# A nanobody interface with a DUF3630 family protein

The target was a DUF3630 family protein from Burkholderiaceae: MKASIETSPTGFRYIAVAMSIDWRQAPERIREILGVIGAEDIVAIAGDDAVSVDVRWWDFTFKNEDFRIVYEAWPDGLSIEPKNASGVSLLPDIEKLMQAA

The starting nanobody, numbered sequentially rather than by an antibody scheme, was: QVQLQESGGGLVQPGGSLRLSCAASGFTFSNYSMNWVRQAPEKGLEWVSAIYNSDDLIYYKDSVKGRFTVSRDNAKNTLYLQMNSLKPEDAAQYYCAKQSSVHINNFDYRGQGTQVTVSS

Predicted structure:
């Protein structure tokens, strides 16, 4: 699948995933993606404010580091974000796994 | 309901220091990246600093790097900006903003702001 490491305008490093996902099918599609990268400890994070209605989060671990996959229904789609500085160095590993699938 | 309340602004001389605070409520603070943005008269919003939901992913605008320090206290739901060596160009209304993902700079969810004035 098409995935690339990007740098946000504020300097955050993340993986952008070029994929269109239907909101209702997002949980199943996200679990498929996380299965490709061998993610563990997958937890869907329940929305807790009304202003996040277009965003869904799943937390997961990869090689013992914490990450979040972010689904946005509009406009940008899908990203994988490290939750700690130590996870930033693992982004190339995740990118390679996603690109090989 | 999301609420963000900035405080700690004031009048200082060039080279002075201020510490801004942002009290957050209505959301799980530790789940969100937080930002400081500022707006000077007749200018658009300018991003200043970001801190991810942990305290070890921190970014600064180049012009404030080395002078400003962002931090957060997730137990107190509070974001901080320590501003040292203040310059006239730093004078602005300062806002904190929550962010749902790092690749979207959506600063529509910010507080009322706190004024920083730097005068000789």
């Amino acid at each position: 699948m098409k995935a690339s490491i990007e740098t946000s305008p504020t300097g955050f490093r993340y993986i952008a995933v070029a994929m269109s996902i239907d909101w209702r099918q997002a949980p199943e599609r996200i679990r498929e993606i996380l299965g490709v990268i061998g993610a563990e400890d997958i937890v869907a994070i329940a929305g807790d404010d009304a202003v996040s209605v277009d965003v869904r989060w799943w937390d997961f671990t990869f090689k013992n580091e914490d990450f979040r996959i972010v689904y946005e229904a509009w406009p940008d789609g899908l990203s994988i974000e490290p939750k700690n500085a130590s996870g930033v160095s693992l982004l190339p590993d995740i990118e390679k796994l996603m690109q090989a699938a | 309901q999301v609420q963000l309340q900035e405080s700690g602004g004031g009048l200082v001389q060039p080279g002075g220091s201020l510490r801004l605070s942002c009290a957050a409520s209505g959301f799980t603070f530790s789940n969100y990246s937080m930002n400081w943005v500022r707006q000077a008269p007749e200018k658009g919003l300018e991003w200043v600093s970001a801190i991810y939901n942990s305290d070890d992913l921190i970014y600064y605008k180049d012009s404030v790097k080395g002078r400003f320090t962002v931090s957060r206290d997730n137990a107190k739901n509070t974001l901080y900006l320590q501003m040292n060596s203040l310059k006239p160009e730093d004078a602005a209304q300062y806002y904190c903003a929550k962010q749902s993902s790092v690749h979207i700079n959506n600063f529509d969810y910010r507080g009322q702001g706190t004024q920083v004035t730097v005068s000789s």

All structures and effects on binding described here were computed predictions, and none was measured in a laboratory.

## Binder loops CDR1 and CDR3

Step 1, N31D in CDR1, lowered predicted affinity. It replaced a neutral amide with a negatively charged group of similar size. Neither version could be placed reliably on the target, so no contact could explain the drop. The starting sequence remained the working design.

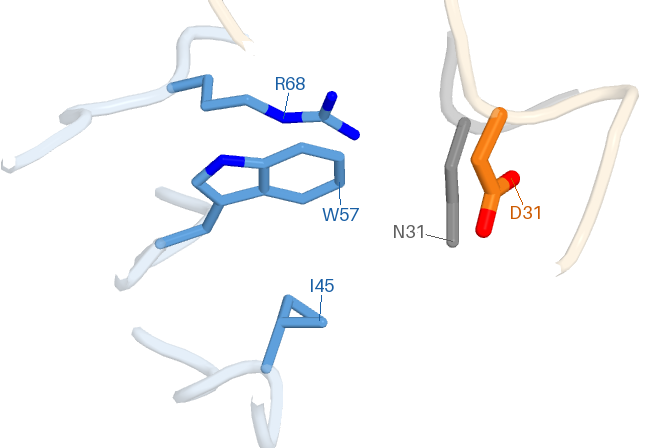
N31D near target I45, W57 and R68, with the old side chain in gray, the new one in orange and target residues in blue. The close-ups each come from a single predicted structure, whose polar contacts are dashed; the discussion ignores those that don't recur across predictions.

Step 2 made Q99E in CDR3, and predicted affinity was again lower. This too turned an amide into an acid, but the binding geometry was still too uncertain to suggest a structural cause. Q99 stayed.

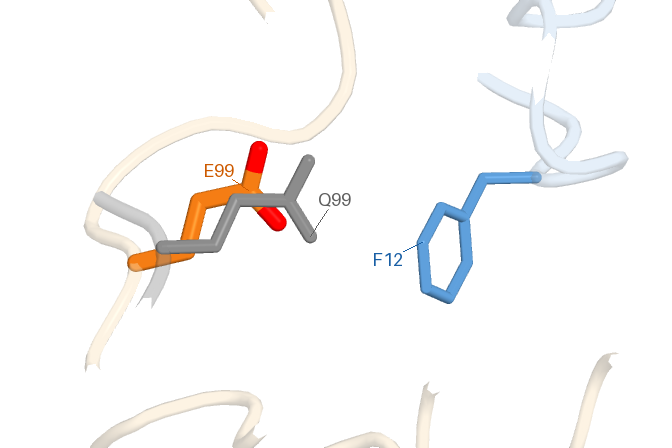
Q99E shown with target F12.

In step 3, H103R in CDR3 gave higher predicted affinity and entered the working design. The nanobody now took a well-defined position, with its R103 lying against target Y14 and G77, forming a salt bridge to E72 and hydrogen bonding to the backbone of P75. Arginine is longer than histidine and more dependably positive, which probably let it engage both the acid and the nearby backbone.

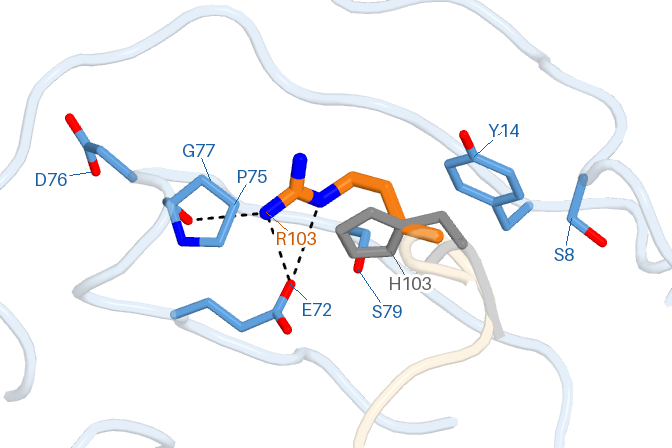
H103R among target Y14, E72, P75 and G77.

Step 4, Y32F in CDR1, left predicted affinity about the same and was not kept. Both rings rested on target W57. Phenylalanine gave up the hydrogen bond to target S52 and touched D49, while binder Y52 lost its packing against target E81. The hydroxyl of binder Y32 appeared to add little overall.

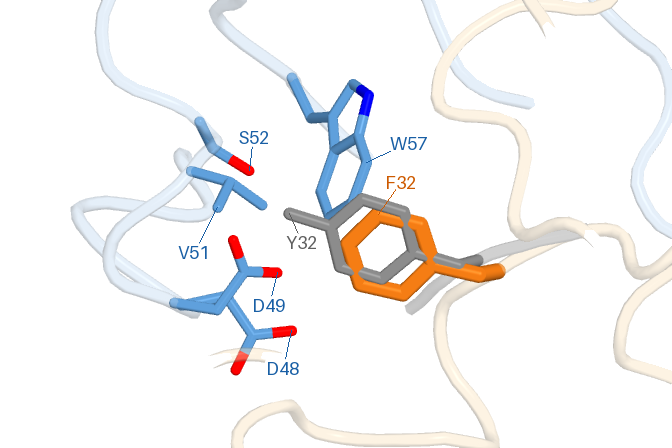
Y32F beside target D49, S52 and W57.

With N105P in CDR3, step 5 raised predicted affinity, and the edit was carried forward. Asparagine had touched target P9, whereas proline lay against both P9 and T10. Elsewhere, binder K98 gained a salt bridge to target D49, and binder I104 lost contact with target E72. Proline restricts the backbone, so it may have steadied the loop while covering more of the target.

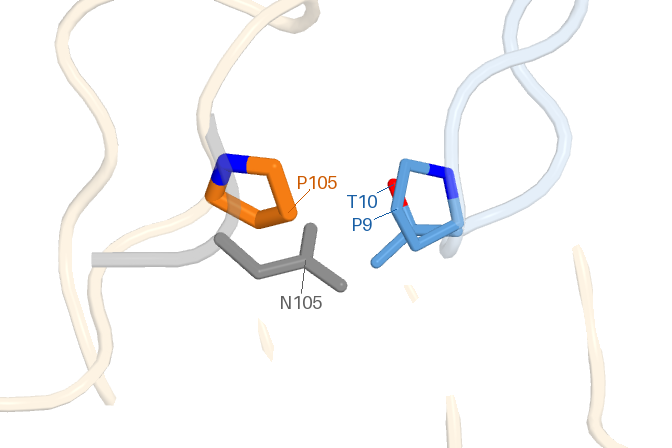
N105P facing target P9 and T10.

Step 6 introduced S100E in CDR3, with no clear change in predicted affinity. Glutamate preserved serine's contact with target V55 and its backbone hydrogen bond to W57, and also leaned on W57. A bond made by the main chain can survive a change of side chain, which may explain the tolerance. S100 was retained.

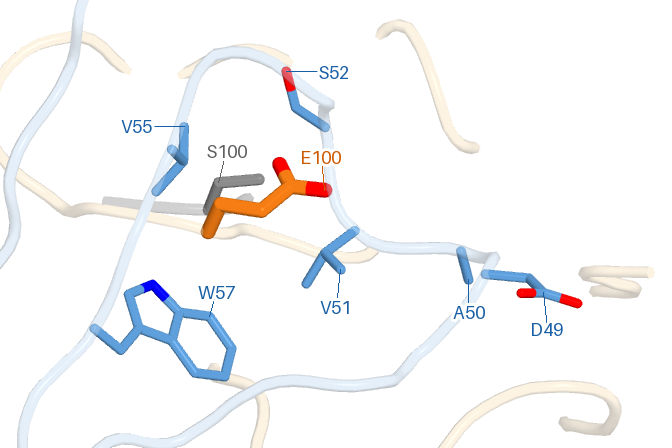
S100E alongside target V55 and W57.

## CDR2 and the length of CDR3

Step 7, N53L in CDR2, made predicted affinity much higher and joined the working design. Asparagine had only grazed target R68, and leucine made similarly faint contact with R68 and K83. Binder S54 also lost its hydrogen bond to the backbone of target K83. These contacts did not account for so large a gain; an effect on the loop's own shape was possible but unproven.

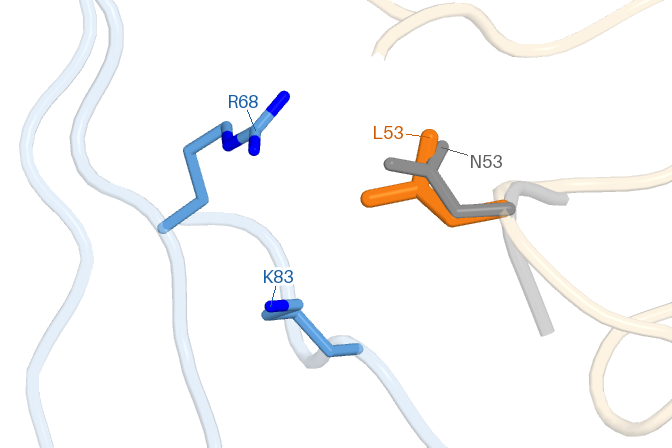
N53L near target R68 and K83.

Step 8 combined S100E+S101A in CDR3, and predicted affinity held roughly steady. Binder E100 again added packing against target W57. Binder S101 had touched target V70 and hydrogen bonded to E72, while alanine, lacking a hydroxyl, simply rested against E72. A hydrogen bond from binder Y32 to target D49 also disappeared. Neither edit was adopted.

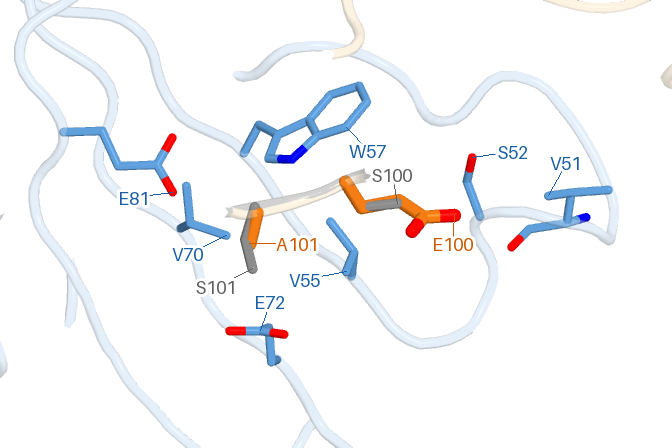
S100E+S101A with target V55, W57, V70 and E72.

Step 9 applied S100E alone to the same working design, leaving predicted affinity essentially unchanged. Glutamate made its earlier contacts with target V55 and W57. Binder F27 and Y32 now touched target D48, binder V102 reached target S8, and Y32 lost its bond to target D49. The edit was dropped, but comparison with step 8 suggested that removing the S101 hydroxyl had cost little.

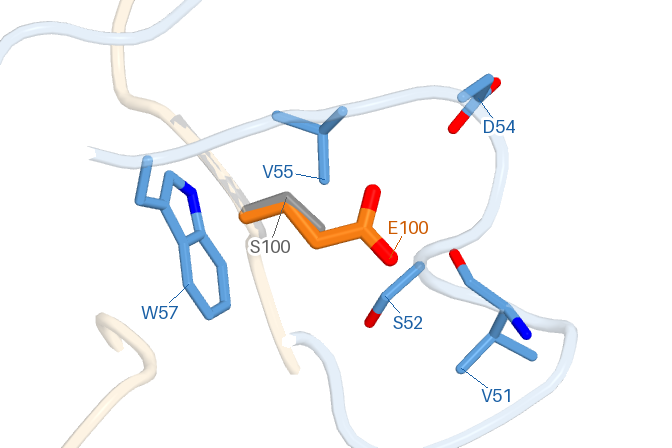
S100E near target S52, V55 and W57.

Y109L, at the end of CDR3, made little difference to predicted affinity in step 10. Tyrosine had sat against target V51, which the smaller leucine scarcely reached. That contact therefore seemed a minor one, and Y109 stayed.

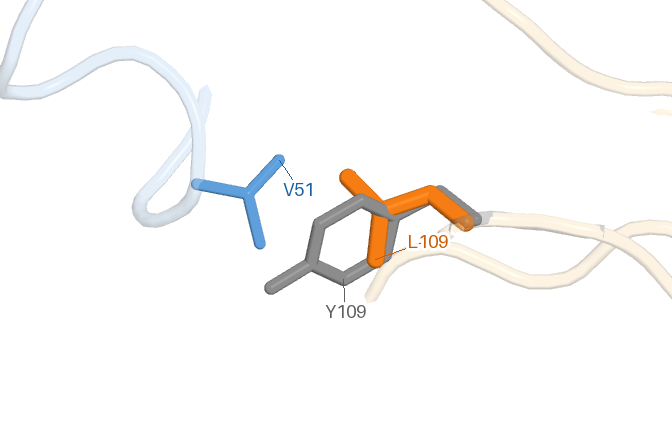
Y109L next to target V51.

Step 11 made R103Y in CDR3, and predicted affinity was much lower. Tyrosine fitted against target Y14, E72, G77 and S79 and hydrogen bonded to E72 and the G77 backbone, but arginine's salt bridge to E72 and its bond to the P75 backbone were gone. Contact with target T10 also passed from binder P105 to Y59.

Since histidine and tyrosine both fared worse than arginine, this site probably favored a long, positively charged side chain, for which a well-packed ring was a poor substitute. R103 remained in the working design.

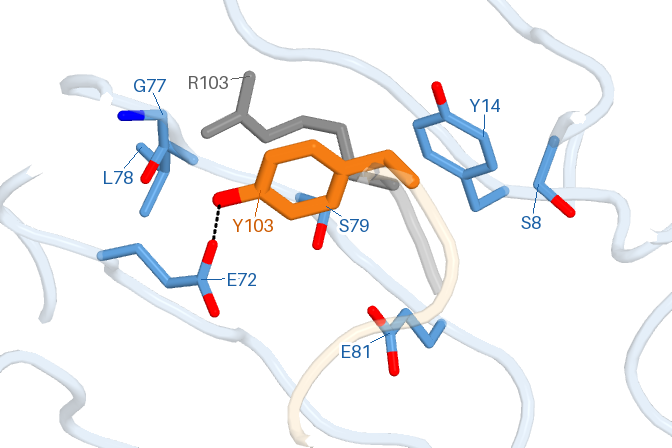
R103Y among target Y14, E72, G77 and S79.

## Around target F12 and the neighboring strands

Step 12, S33L+Y59Q in CDR1 and CDR2, yielded higher predicted affinity, and both edits were kept. Binder S33 had made no consistent contact, while L33 brushed target F12. Binder Q59 preserved tyrosine's packing against target G11 and F12, extended it to T10 and hydrogen bonded to the G11 backbone, a role suited to a flexible amide. Binder V102 gained contact with target S8, whereas Y32 lost its bond to target D49 and Y52 its contact with target F12. The gain could not be assigned to either edit alone.

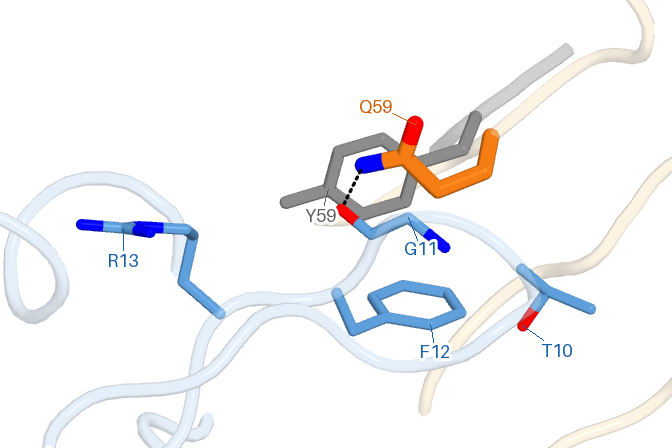
Y59Q beside target T10, G11 and F12.

In step 13, S101P in CDR3 lowered predicted affinity and was set aside. Proline touched target V70 and E72 but lacked serine's hydrogen bond to E72. Among several other shifts, neighboring binder S100 lost its backbone hydrogen bond to target W57. Alanine had given up the E72 bond without evident cost, so distortion of the main chain was the likelier cause. The rigidity that seemed to suit position 105 apparently did not suit 101.

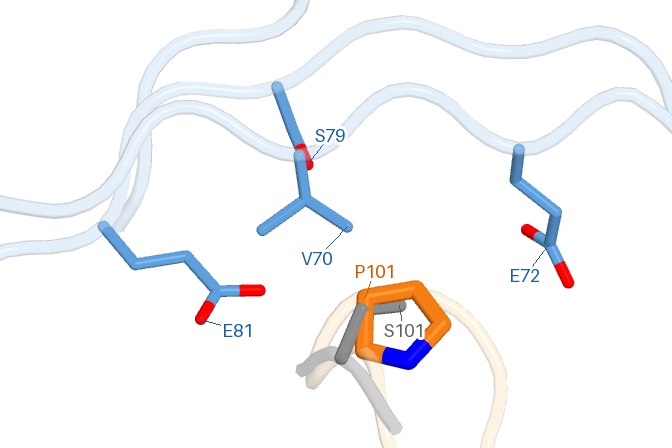
S101P with target V70, E72, S79 and E81.

Predicted affinity was about level after step 14, Q59Y+S101A, and the pair was not kept. Restoring tyrosine removed the contact with target T10 and the bond to the G11 backbone, while alanine again lost the bond to target E72. Binder L33 and Y52 settled against target F12, perhaps compensating, although V102 parted from target S8 and R103 from target G77. Glutamine's hydrogen bond thus looked dispensable with L33 present.

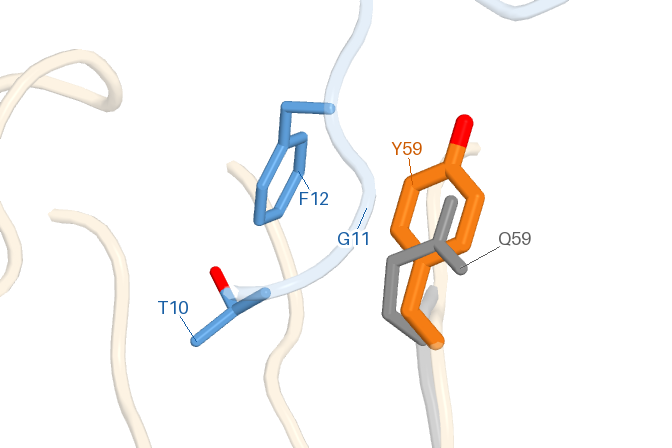
Q59Y facing target T10, G11 and F12.

Step 15, N31W+V102M, enlarged side chains in CDR1 and CDR3 without appreciably moving predicted affinity. Tryptophan kept asparagine's contact with target W57 and spread onto I45, G47 and D48. Methionine kept valine's contacts with target F12, Y14 and E81 but exchanged S8 for P82. Their backbone hydrogen bonds, to target R68 and E81 respectively, persisted, and binder Y52 gained a bond to R68. The broader hydrophobic contact brought no evident net benefit, and neither edit was retained.

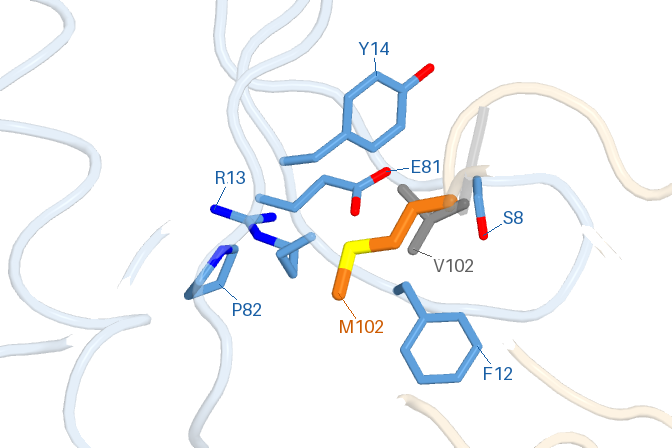
V102M among target F12, Y14, E81 and P82.

Step 16 paired Q59L+Y109R, and predicted affinity stayed close to that of the working design. Leucine still lay against target G11 and F12, without glutamine's hydrogen bond or its contact with T10. Arginine left target V51 and found no lasting partner. As in step 14, binder L33 and Y52 closed onto target F12, which may have offset the losses. Q59 and Y109 stayed.

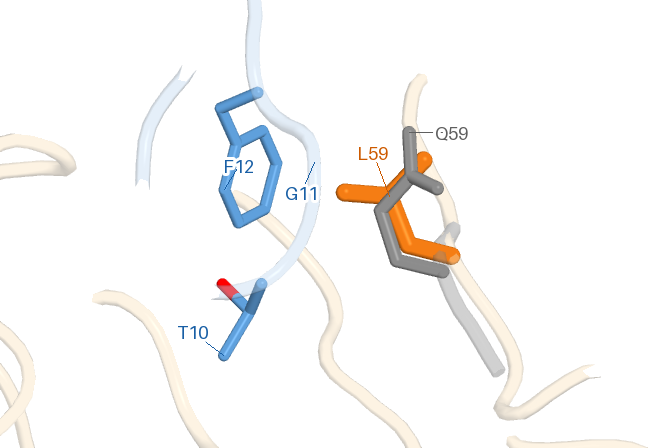
Q59L near target T10, G11 and F12.

## The margins of CDR1 and CDR2

T28K in CDR1, step 17, had no clear effect on predicted affinity and was not adopted. Threonine and lysine both hydrogen bonded to target D48 through their backbone. The added positive charge formed no salt bridge with that acid, a reminder that nearby opposite charges do not necessarily pair.

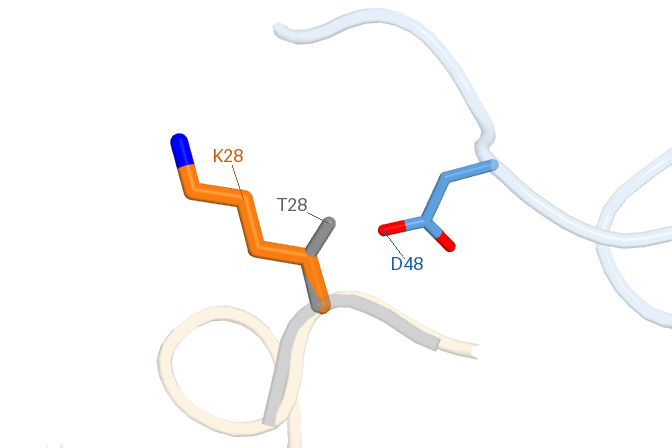
T28K beside target D48.

Step 18 made I58L in CDR2, with predicted affinity much as before. These isomers differ in where the side chain branches, and each only skimmed target F12, so the target probably met almost the same surface. I58 was retained.

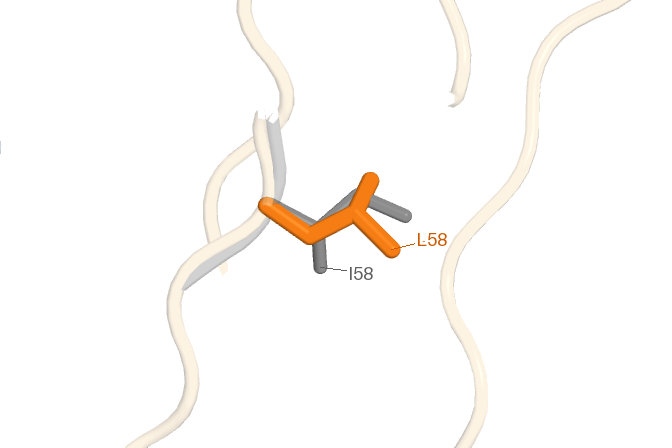
I58L, with no target residue close enough to be drawn.

## The interface as a whole

The best design of the series carried S33L+N53L+Y59Q+H103R+N105P and had much higher predicted affinity than the start, with a confidently modelled interface.

Its sequence was: QVQLQESGGGLVQPGGSLRLSCAASGFTFSNYLMNWVRQAPEKGLEWVSAIYLSDDLIQYKDSVKGRFTVSRDNAKNTLYLQMNSLKPEDAAQYYCAKQSSVRIPNFDYRGQGTQVTVSS

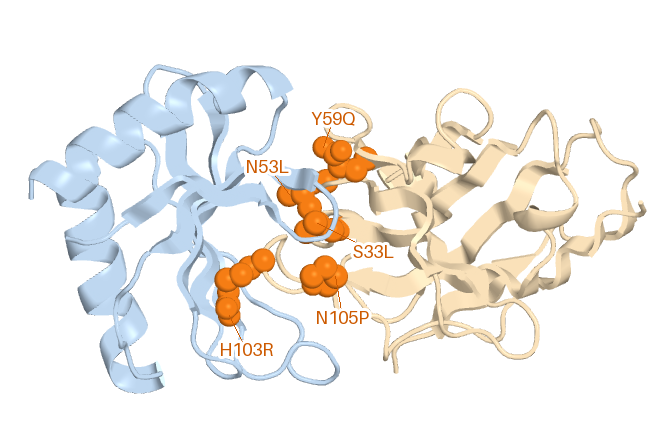
The whole final complex, with the target in pale blue, the binder in pale orange and side chains that differ from the start as orange spheres.

The predictions favored an interface built around CDR3. Binder position 103 called for arginine, which paired with target E72 and reached the P75 backbone. Proline suited position 105, against target P9 and T10. Binder positions 100 and 102 combined packing with backbone hydrogen bonds to target W57 and E81, and serine and valine were sufficient there. Position 101 accepted a small residue, serine or alanine.

Outside CDR3, the predictions strongly favored leucine over asparagine at binder position 53, for reasons the contacts did not reveal. They also favored L33 and Q59 as a pair near target F12, although tyrosine and leucine were tolerated at 59 alongside other edits. Binder N31 and Y32 covered target W57, while binder Y52, D56 and L57 lined the target stretch from E81 to A85.

The predictions argued against tyrosine or histidine at binder position 103 and proline at 101, and against acids at 31 and 99, though those were tried only in the starting design. Additional contacts alone were an unreliable guide to higher predicted affinity.